Binder design against an Actinomycetota polyketide cyclase / dehydrase and lipid transport protein

Target: MIHNVHERELPVGTGQAGPLLDGILDPDRTIWPVERWLPMTMDRPLGVGARGGHGPIPYDCTAYEPGRLVEFTFAPSLGLKGTHSLEVLPGPRHGTSLLRHTIAGRPEGVMRLLWPLVIRWLHDALLEDLLDRAAAAVGHPPARPNRWPLWTRLCYRFLETKPSPQTTTRARPE

Starting 68-residue minibinder: MLTEEEIYKEMKKDIKEMDRMYNIMKFLVEKGLLKLKGSPKEFKEYYEKYKKEYFEYYKKYYRRRRRR

Computed backbone of the complex, before any changes:
Amino acid sequence: MIHNVHERELPVGTGQAGPLLDGILDPDRTIWPVERWLPMTMDRPLGVGARGGHGPIPYDCTAYEPGRLVEFTFAPSLGLKGTHSLEVLPGPRHGTSLLRHTIAGRPEGVMRLLWPLVIRWLHDALLEDLLDRAAAAVGHPPARPNRWPLWTRLCYRFLETKPSPQTTTRARPE
Amino acid sequence: MLTEEEIYKEMKKDIKEMDRMYNIMKFLVEKGLLKLKGSPKEFKEYYEKYKKEYFEYYKKYYRRRRRR
Repeated sequence: MIHNVHERELPVGTGQAGPLLDGILDPDRTIWPVERWLPMTMDRPLGVGARGGHGPIPYDCTAYEPGRLVEFTFAPSLGLKGTHSLEVLPGPRHGTSLLRHTIAGRPEGVMRLLWPLVIRWLHDALLEDLLDRAAAAVGHPPARPNRWPLWTRLCYRFLETKPSPQTTTRARPE
Repeated sequence: MLTEEEIYKEMKKDIKEMDRMYNIMKFLVEKGLLKLKGSPKEFKEYYEKYKKEYFEYYKKYYRRRRRR
């Protein structure tokens, strides 16, 4: 069983954090770290029945509560039986919020190897980049930006995790 | 504060774990279950070169932290 959680306390209330969740598909304001990672795309706006994914990872929206929760269910073809979700919750300190992403599911077949060897490393890096971007979007960029582990950098370089050179031009990291 | 021998020992342990992950990944690529951006030969050559340089990079990182 997979239960993978990434979260960040934001120094703003849920009313200011909620729009970050709602705007995840909007290229002008997304917290999805599109400079380094293949974007999340859907065939329609967020809502139950929207179909899409990011890169090789297909999923459909199965719950949506504006400003509070969005849930996606992985397509059966992925081999991960479960969901991933993004939530905005009241934070532990007064006037703050908690932005939380959760994967909960059962890997099947080859995914039982792919998850611990590759996908979890890339996912962890994607989500921590996303949470850094969320913090910056509310005016409080982290003092120490996310640094990828060595294995993650190797996986990223040799796997199809970002737009191809023929479809986009990407900035080189410096 | 770690000595160079302790740093080397930790780095060898990390490299051993990476070798294990690399070999399983290579197997998945050979079976068509995972697709690489380049050739498997390019991936192997990059990985081997990177392992050789990994210890030297890590030593420089520790030296820089001690200077500041």

The site was a largely hydrophobic patch on two target helices. The binder's first helix lay against target Leu117, Trp121 and Trp151, its second against Leu150, Leu154 and Phe158, and the connecting loop reached Val110, Phe158 and Leu159. All structures and outcomes here were computed, not measured.

Changing binder methionine 21 to asparagine was predicted to strengthen binding. The smaller, polar side chain in the first helix kept target Leu117 and Trp151 but let go of Trp121, which did not itself explain the gain. A new salt bridge from binder Lys35 to target Glu160 may have contributed. This became the running best.

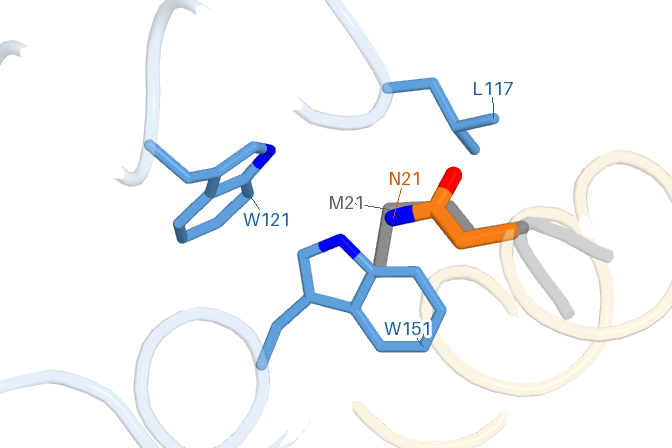
Methionine 21 to asparagine near target Leu117, Trp121 and Trp151, with the old side chain gray, the new one orange and target residues blue. Here and below, any dashes link polar atoms that lie close in one sampled model; the text goes by what most predictions agree on, which may be fewer bonds.

Lysine 35 to arginine with phenylalanine 43 to leucine left the binder's predicted binding about level with the running best. In the loop, arginine preserved the positive charge, salt bridge and backbone hydrogen bond to target Glu160. In the second helix, leucine still touched target Leu154 and Phe158. Neither replacement was kept.

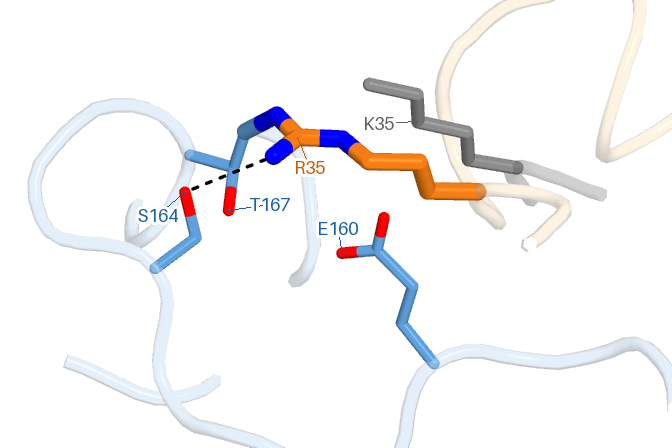
Lysine 35 to arginine, with target Glu160, Ser164 and Thr167.

Against the running best, glutamate 17 to aspartate was predicted to bind worse. Binder Glu17 had rested against target Trp121, and the variant could not be placed reliably. Aspartate has the same charge but one methylene fewer, so reach may have mattered. Glutamate stayed.

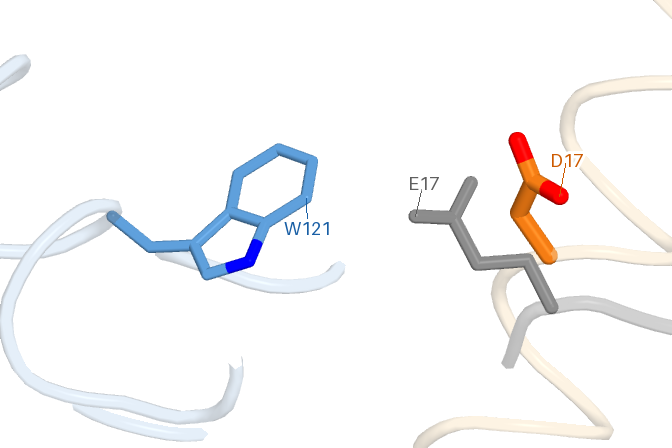
Glutamate 17 to aspartate, beside target Trp121.

The variant with lysine 35 to alanine and lysine 37 to methionine was predicted to associate far more readily. The binder's loop gave up its bonds to target Glu160 and Phe158, and Met37 only grazed Phe158, Lys162 and Pro163. The binder shifted, bringing its Leu2 against target Arg144 and its Glu10 into salt bridges with Arg144 and Arg147. That new anchorage plausibly outweighed the losses, and both replacements were carried forward.

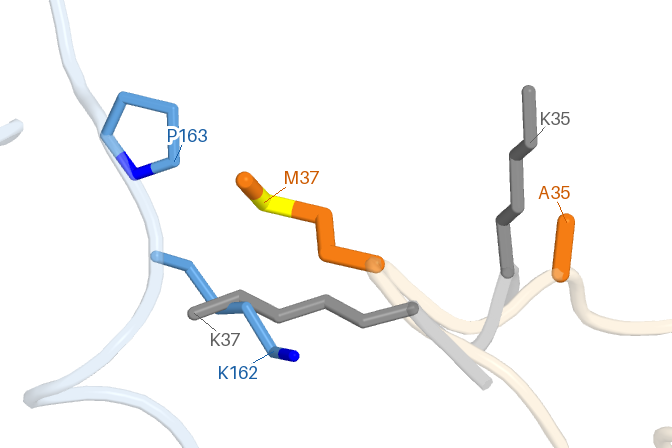
Lysine 35 to alanine and lysine 37 to methionine near target Lys162 and Pro163, with the old binder laid onto the new pose.

Returning methionine 37 to lysine was expected to lower affinity sharply. No dependable pose emerged, a loss that methionine's faint contacts did not explain. Ala35 alone therefore could not account for the preceding gain, and Met37 was retained.

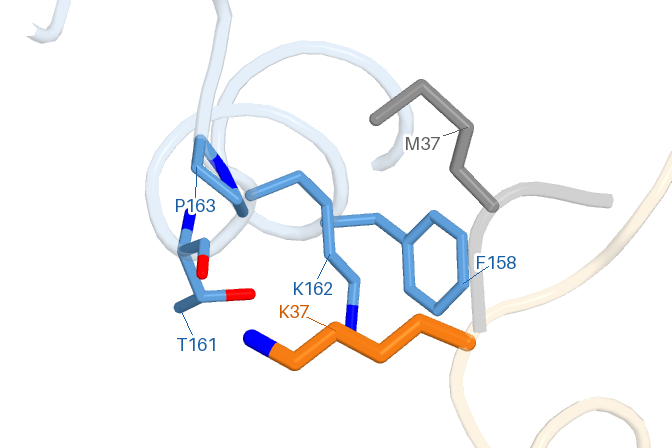
Methionine 37 to lysine, laid onto the earlier pose beside target Phe158, Thr161, Lys162 and Pro163.

With leucine 2 to lysine and alanine 35 to lysine, predicted binding fell steeply. Binder residue 2 lost its hold on target Arg144, while Lys35 merely brushed Phe158 and Leu159. The pose moved, and the salt bridges from binder Glu10 and Asp14 to target Arg144 and Arg147 disappeared, a likely cause of the decline. The pair was discarded.

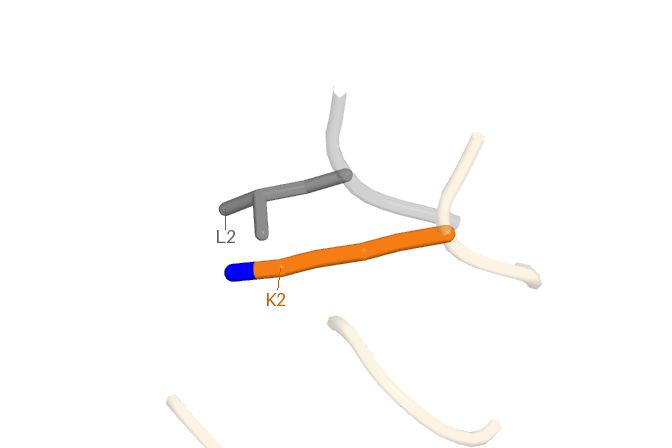
Leucine 2 to lysine, with the old binder laid onto the new pose and no target residue near enough to draw.

Methionine 18 to phenylalanine with methionine 37 to lysine made the binder superior to the running best in the prediction. Binder Phe18 met the same target residues as before, Leu150, Trp151 and Leu154, and Lys37 recovered its backbone hydrogen bond to Phe158. Binder Asp14 also gained a hydrogen bond to the backbone of target Leu150. Since Lys37 alone had fared badly, Phe18 made the difference between those two variants, perhaps because a rigid ring filled the hydrophobic patch better. Both were adopted.

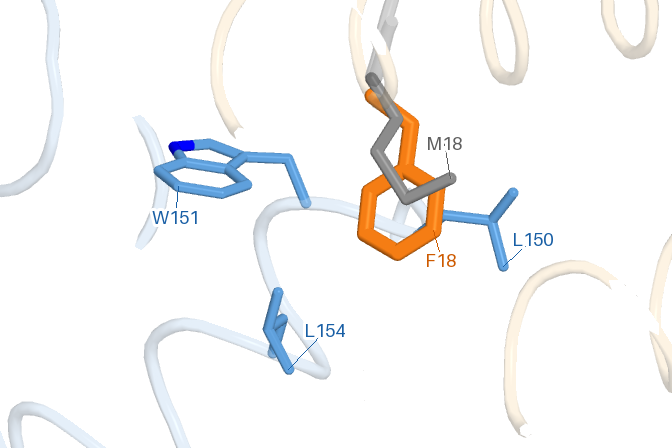
Methionine 18 to phenylalanine, among target Leu150, Trp151 and Leu154.

Compared with this running best, tyrosine 47 to alanine with glutamate 53 to tyrosine bound worse in the model. Both lay in the binder's second helix. Ala47 still touched target Leu154, but uncharged Tyr53 forfeited the salt bridge to Arg153, and binder Lys37 lost its backbone bond. Either loss could have mattered, and the variant was dropped.

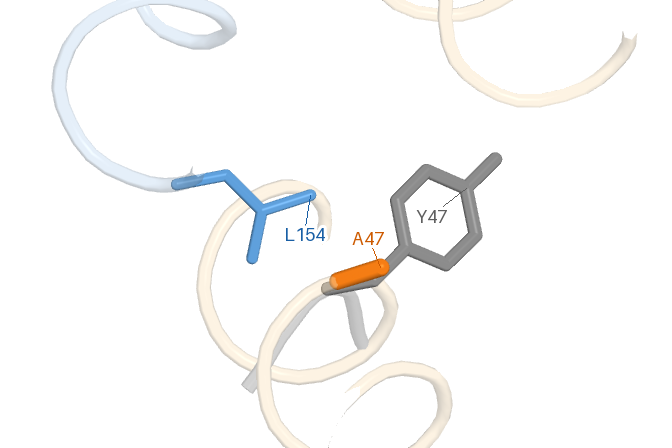
Tyrosine 47 to alanine, next to target Leu154.

A binder carrying aspartate 14 to serine and glutamate 17 to phenylalanine was predicted to associate far less readily. Asp14 had contacted target Pro149 and bonded to the Leu150 backbone, while Glu17 had leaned on Trp121. The variant had no reliable pose. Removing two acids near an arginine-rich surface may have been costly, though their effects could not be separated. Neither change was kept.

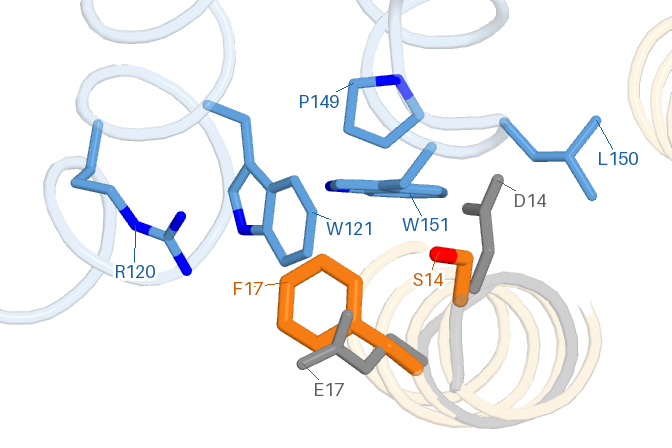
Aspartate 14 to serine and glutamate 17 to phenylalanine, laid onto the earlier pose with target Arg120, Trp121, Pro149, Leu150 and Trp151.

Glutamate 42 to aspartate was expected to reduce affinity. The shorter acid in the binder's second helix still touched target Phe158, but binder Lys37 lost its backbone bond to that residue. The longer side chain may have helped seat the loop, and it was retained.

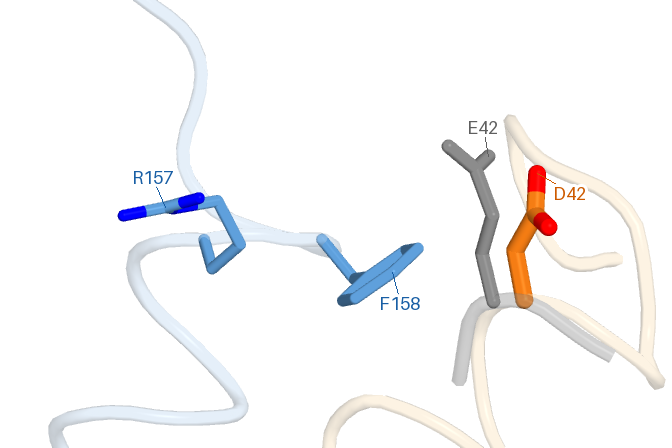
Glutamate 42 to aspartate, by target Arg157 and Phe158.

When asparagine 21 to leucine and alanine 35 to lysine were applied, computed binding dropped heavily. Binder Asn21 had touched target Leu117 and Trp151, and Ala35 had skimmed Leu159. With no trustworthy pose, contacts offered no explanation. Restoring Lys35 had now accompanied two large losses, though never alone. The running best stood.

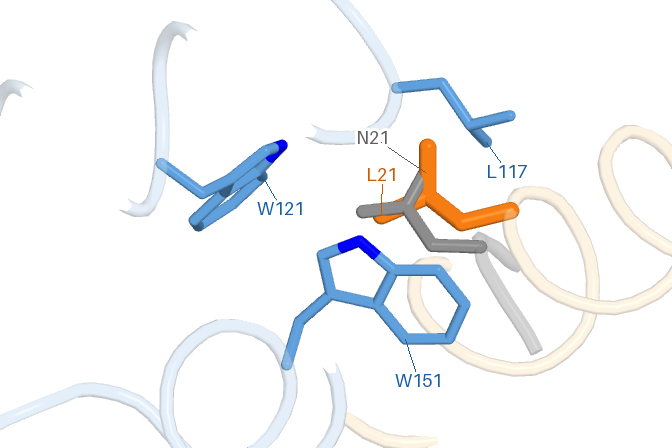
Asparagine 21 to leucine, near target Leu117, Trp121 and Trp151.

In predicted binding, leucine 2 to lysine with tyrosine 46 to proline put the binder ahead of the running best. Binder Tyr46 had lain on target Arg157 and Phe158, whereas Pro46 met Leu154. Lys2 sat near the like-charged target Arg147, hardly an obvious benefit. The pose shifted, and binder Glu6 and Asp14 gained salt bridges to target Arg144 and Arg147, respectively. Proline can bend a helix and might have enabled this fit, but neither replacement was tested alone. Both were carried forward.

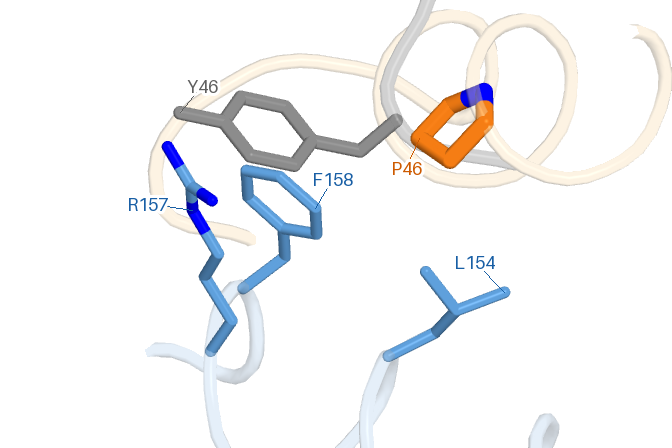
Tyrosine 46 to proline, with target Leu154, Arg157 and Phe158.

Versus the running best, glutamate 6 to aspartate with phenylalanine 43 to leucine was modelled to bind far worse. Binder Asp6 no longer reached target Arg144, and Glu10 lost Arg147 as the pose moved. Phe43 had spanned target Trp151, Leu154, Cys155 and Phe158, but leucine kept only Phe158. Leucine had been tolerated in an earlier pair, so the cost may have come from Asp6 or from this pose needing the ring. The variant was set aside.

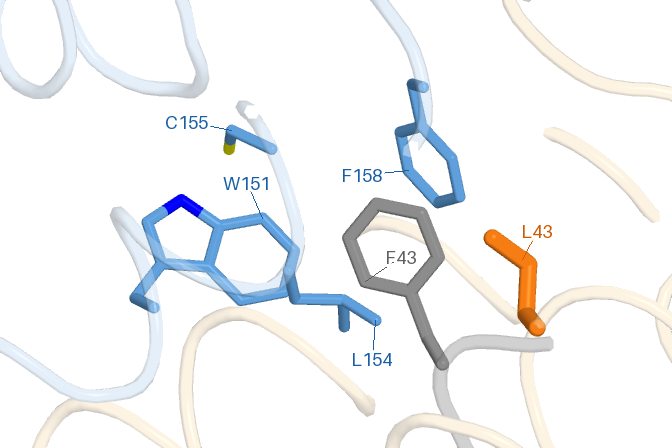
Phenylalanine 43 to leucine, facing target Trp151, Leu154, Cys155 and Phe158.

The tyrosine 22 to glutamate variant was predicted to associate much less readily, and it had no dependable pose. Binder Tyr22 had only lightly touched target Trp151, too little to explain the loss. A charge beside the hydrophobic patch, or a disturbed binder fold, may have been responsible. Tyrosine stayed.

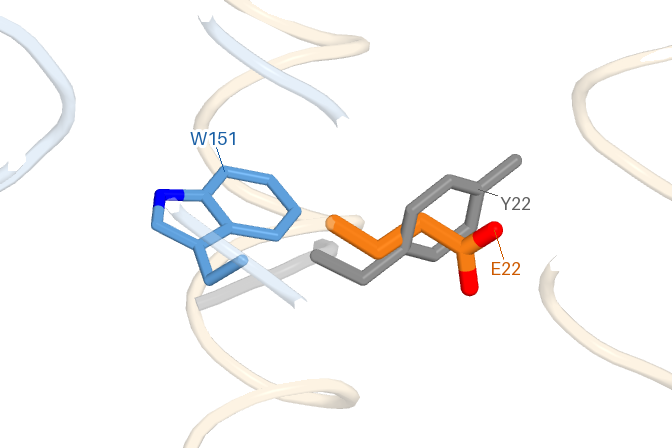
Tyrosine 22 to glutamate, beside target Trp151.

Phenylalanine 18 to tyrosine with glutamate 42 to glutamine was expected to lower affinity greatly. Binder Tyr18 kept target Trp151 and Leu154 and added Leu150, while Gln42 retained little contact with Phe158. The pose shifted, breaking the bridge from binder Glu6 to target Arg144. A hydroxyl in a hydrophobic patch or the lost charge could each have been at fault. Neither was adopted.

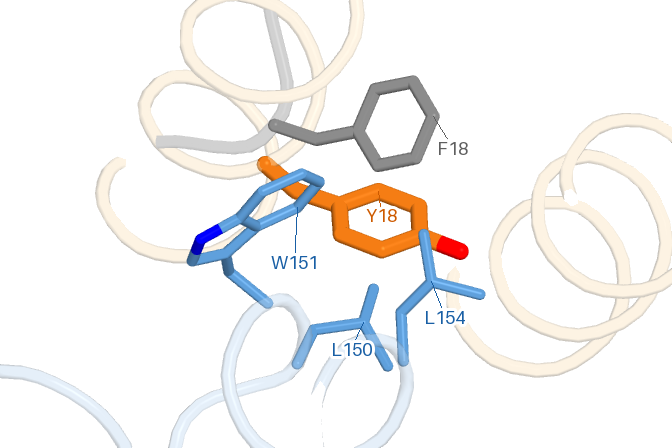
Phenylalanine 18 to tyrosine, among target Leu150, Trp151 and Leu154.

The overall best carried Lys2, Phe18, Asn21, Ala35 and Pro46, with Lys37 restored. It had a confidently modelled interface and was predicted to bind far better than the start.

Final binder: MKTEEEIYKEMKKDIKEFDRNYNIMKFLVEKGLLALKGSPKEFKEPYEKYKKEYFEYYKKYYRRRRRR

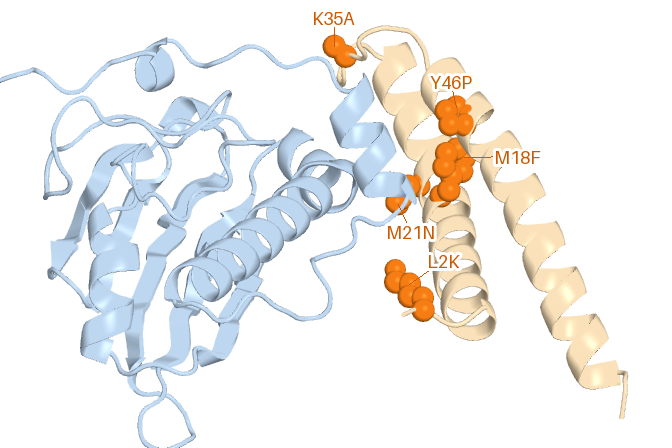
The final complex, with the target pale blue, the binder pale orange and side chains that differ from the start as orange spheres.

The predictions favored a hydrophobic center flanked by acids. Binder Phe18 and Phe43 covered target Trp151 and Leu154, while Ile24, Met25, Leu28 and Leu34 supplied nonpolar side chains to the helix bearing Leu117. Asparagine was preferred over methionine at binder position 21. Binder Glu6, Glu10 and Asp14 paired with target Arg144, Arg147 and Arg153, and the loop, with small Ala35 and with Lys37 once Phe18 was present, made backbone bonds to target Glu160 and Phe158. Pro46 and Lys2 were supported only as a pair.

The predictions disfavored shortening binder Glu17 or Glu42 and replacing Tyr22 with an acid. Less certainly, because these came in pairs, they argued against shortening Glu6, removing the acids at 14 or 53, adding a hydroxyl at 18, restoring Lys35, and using leucine at 21 or, in the final pose, at 43.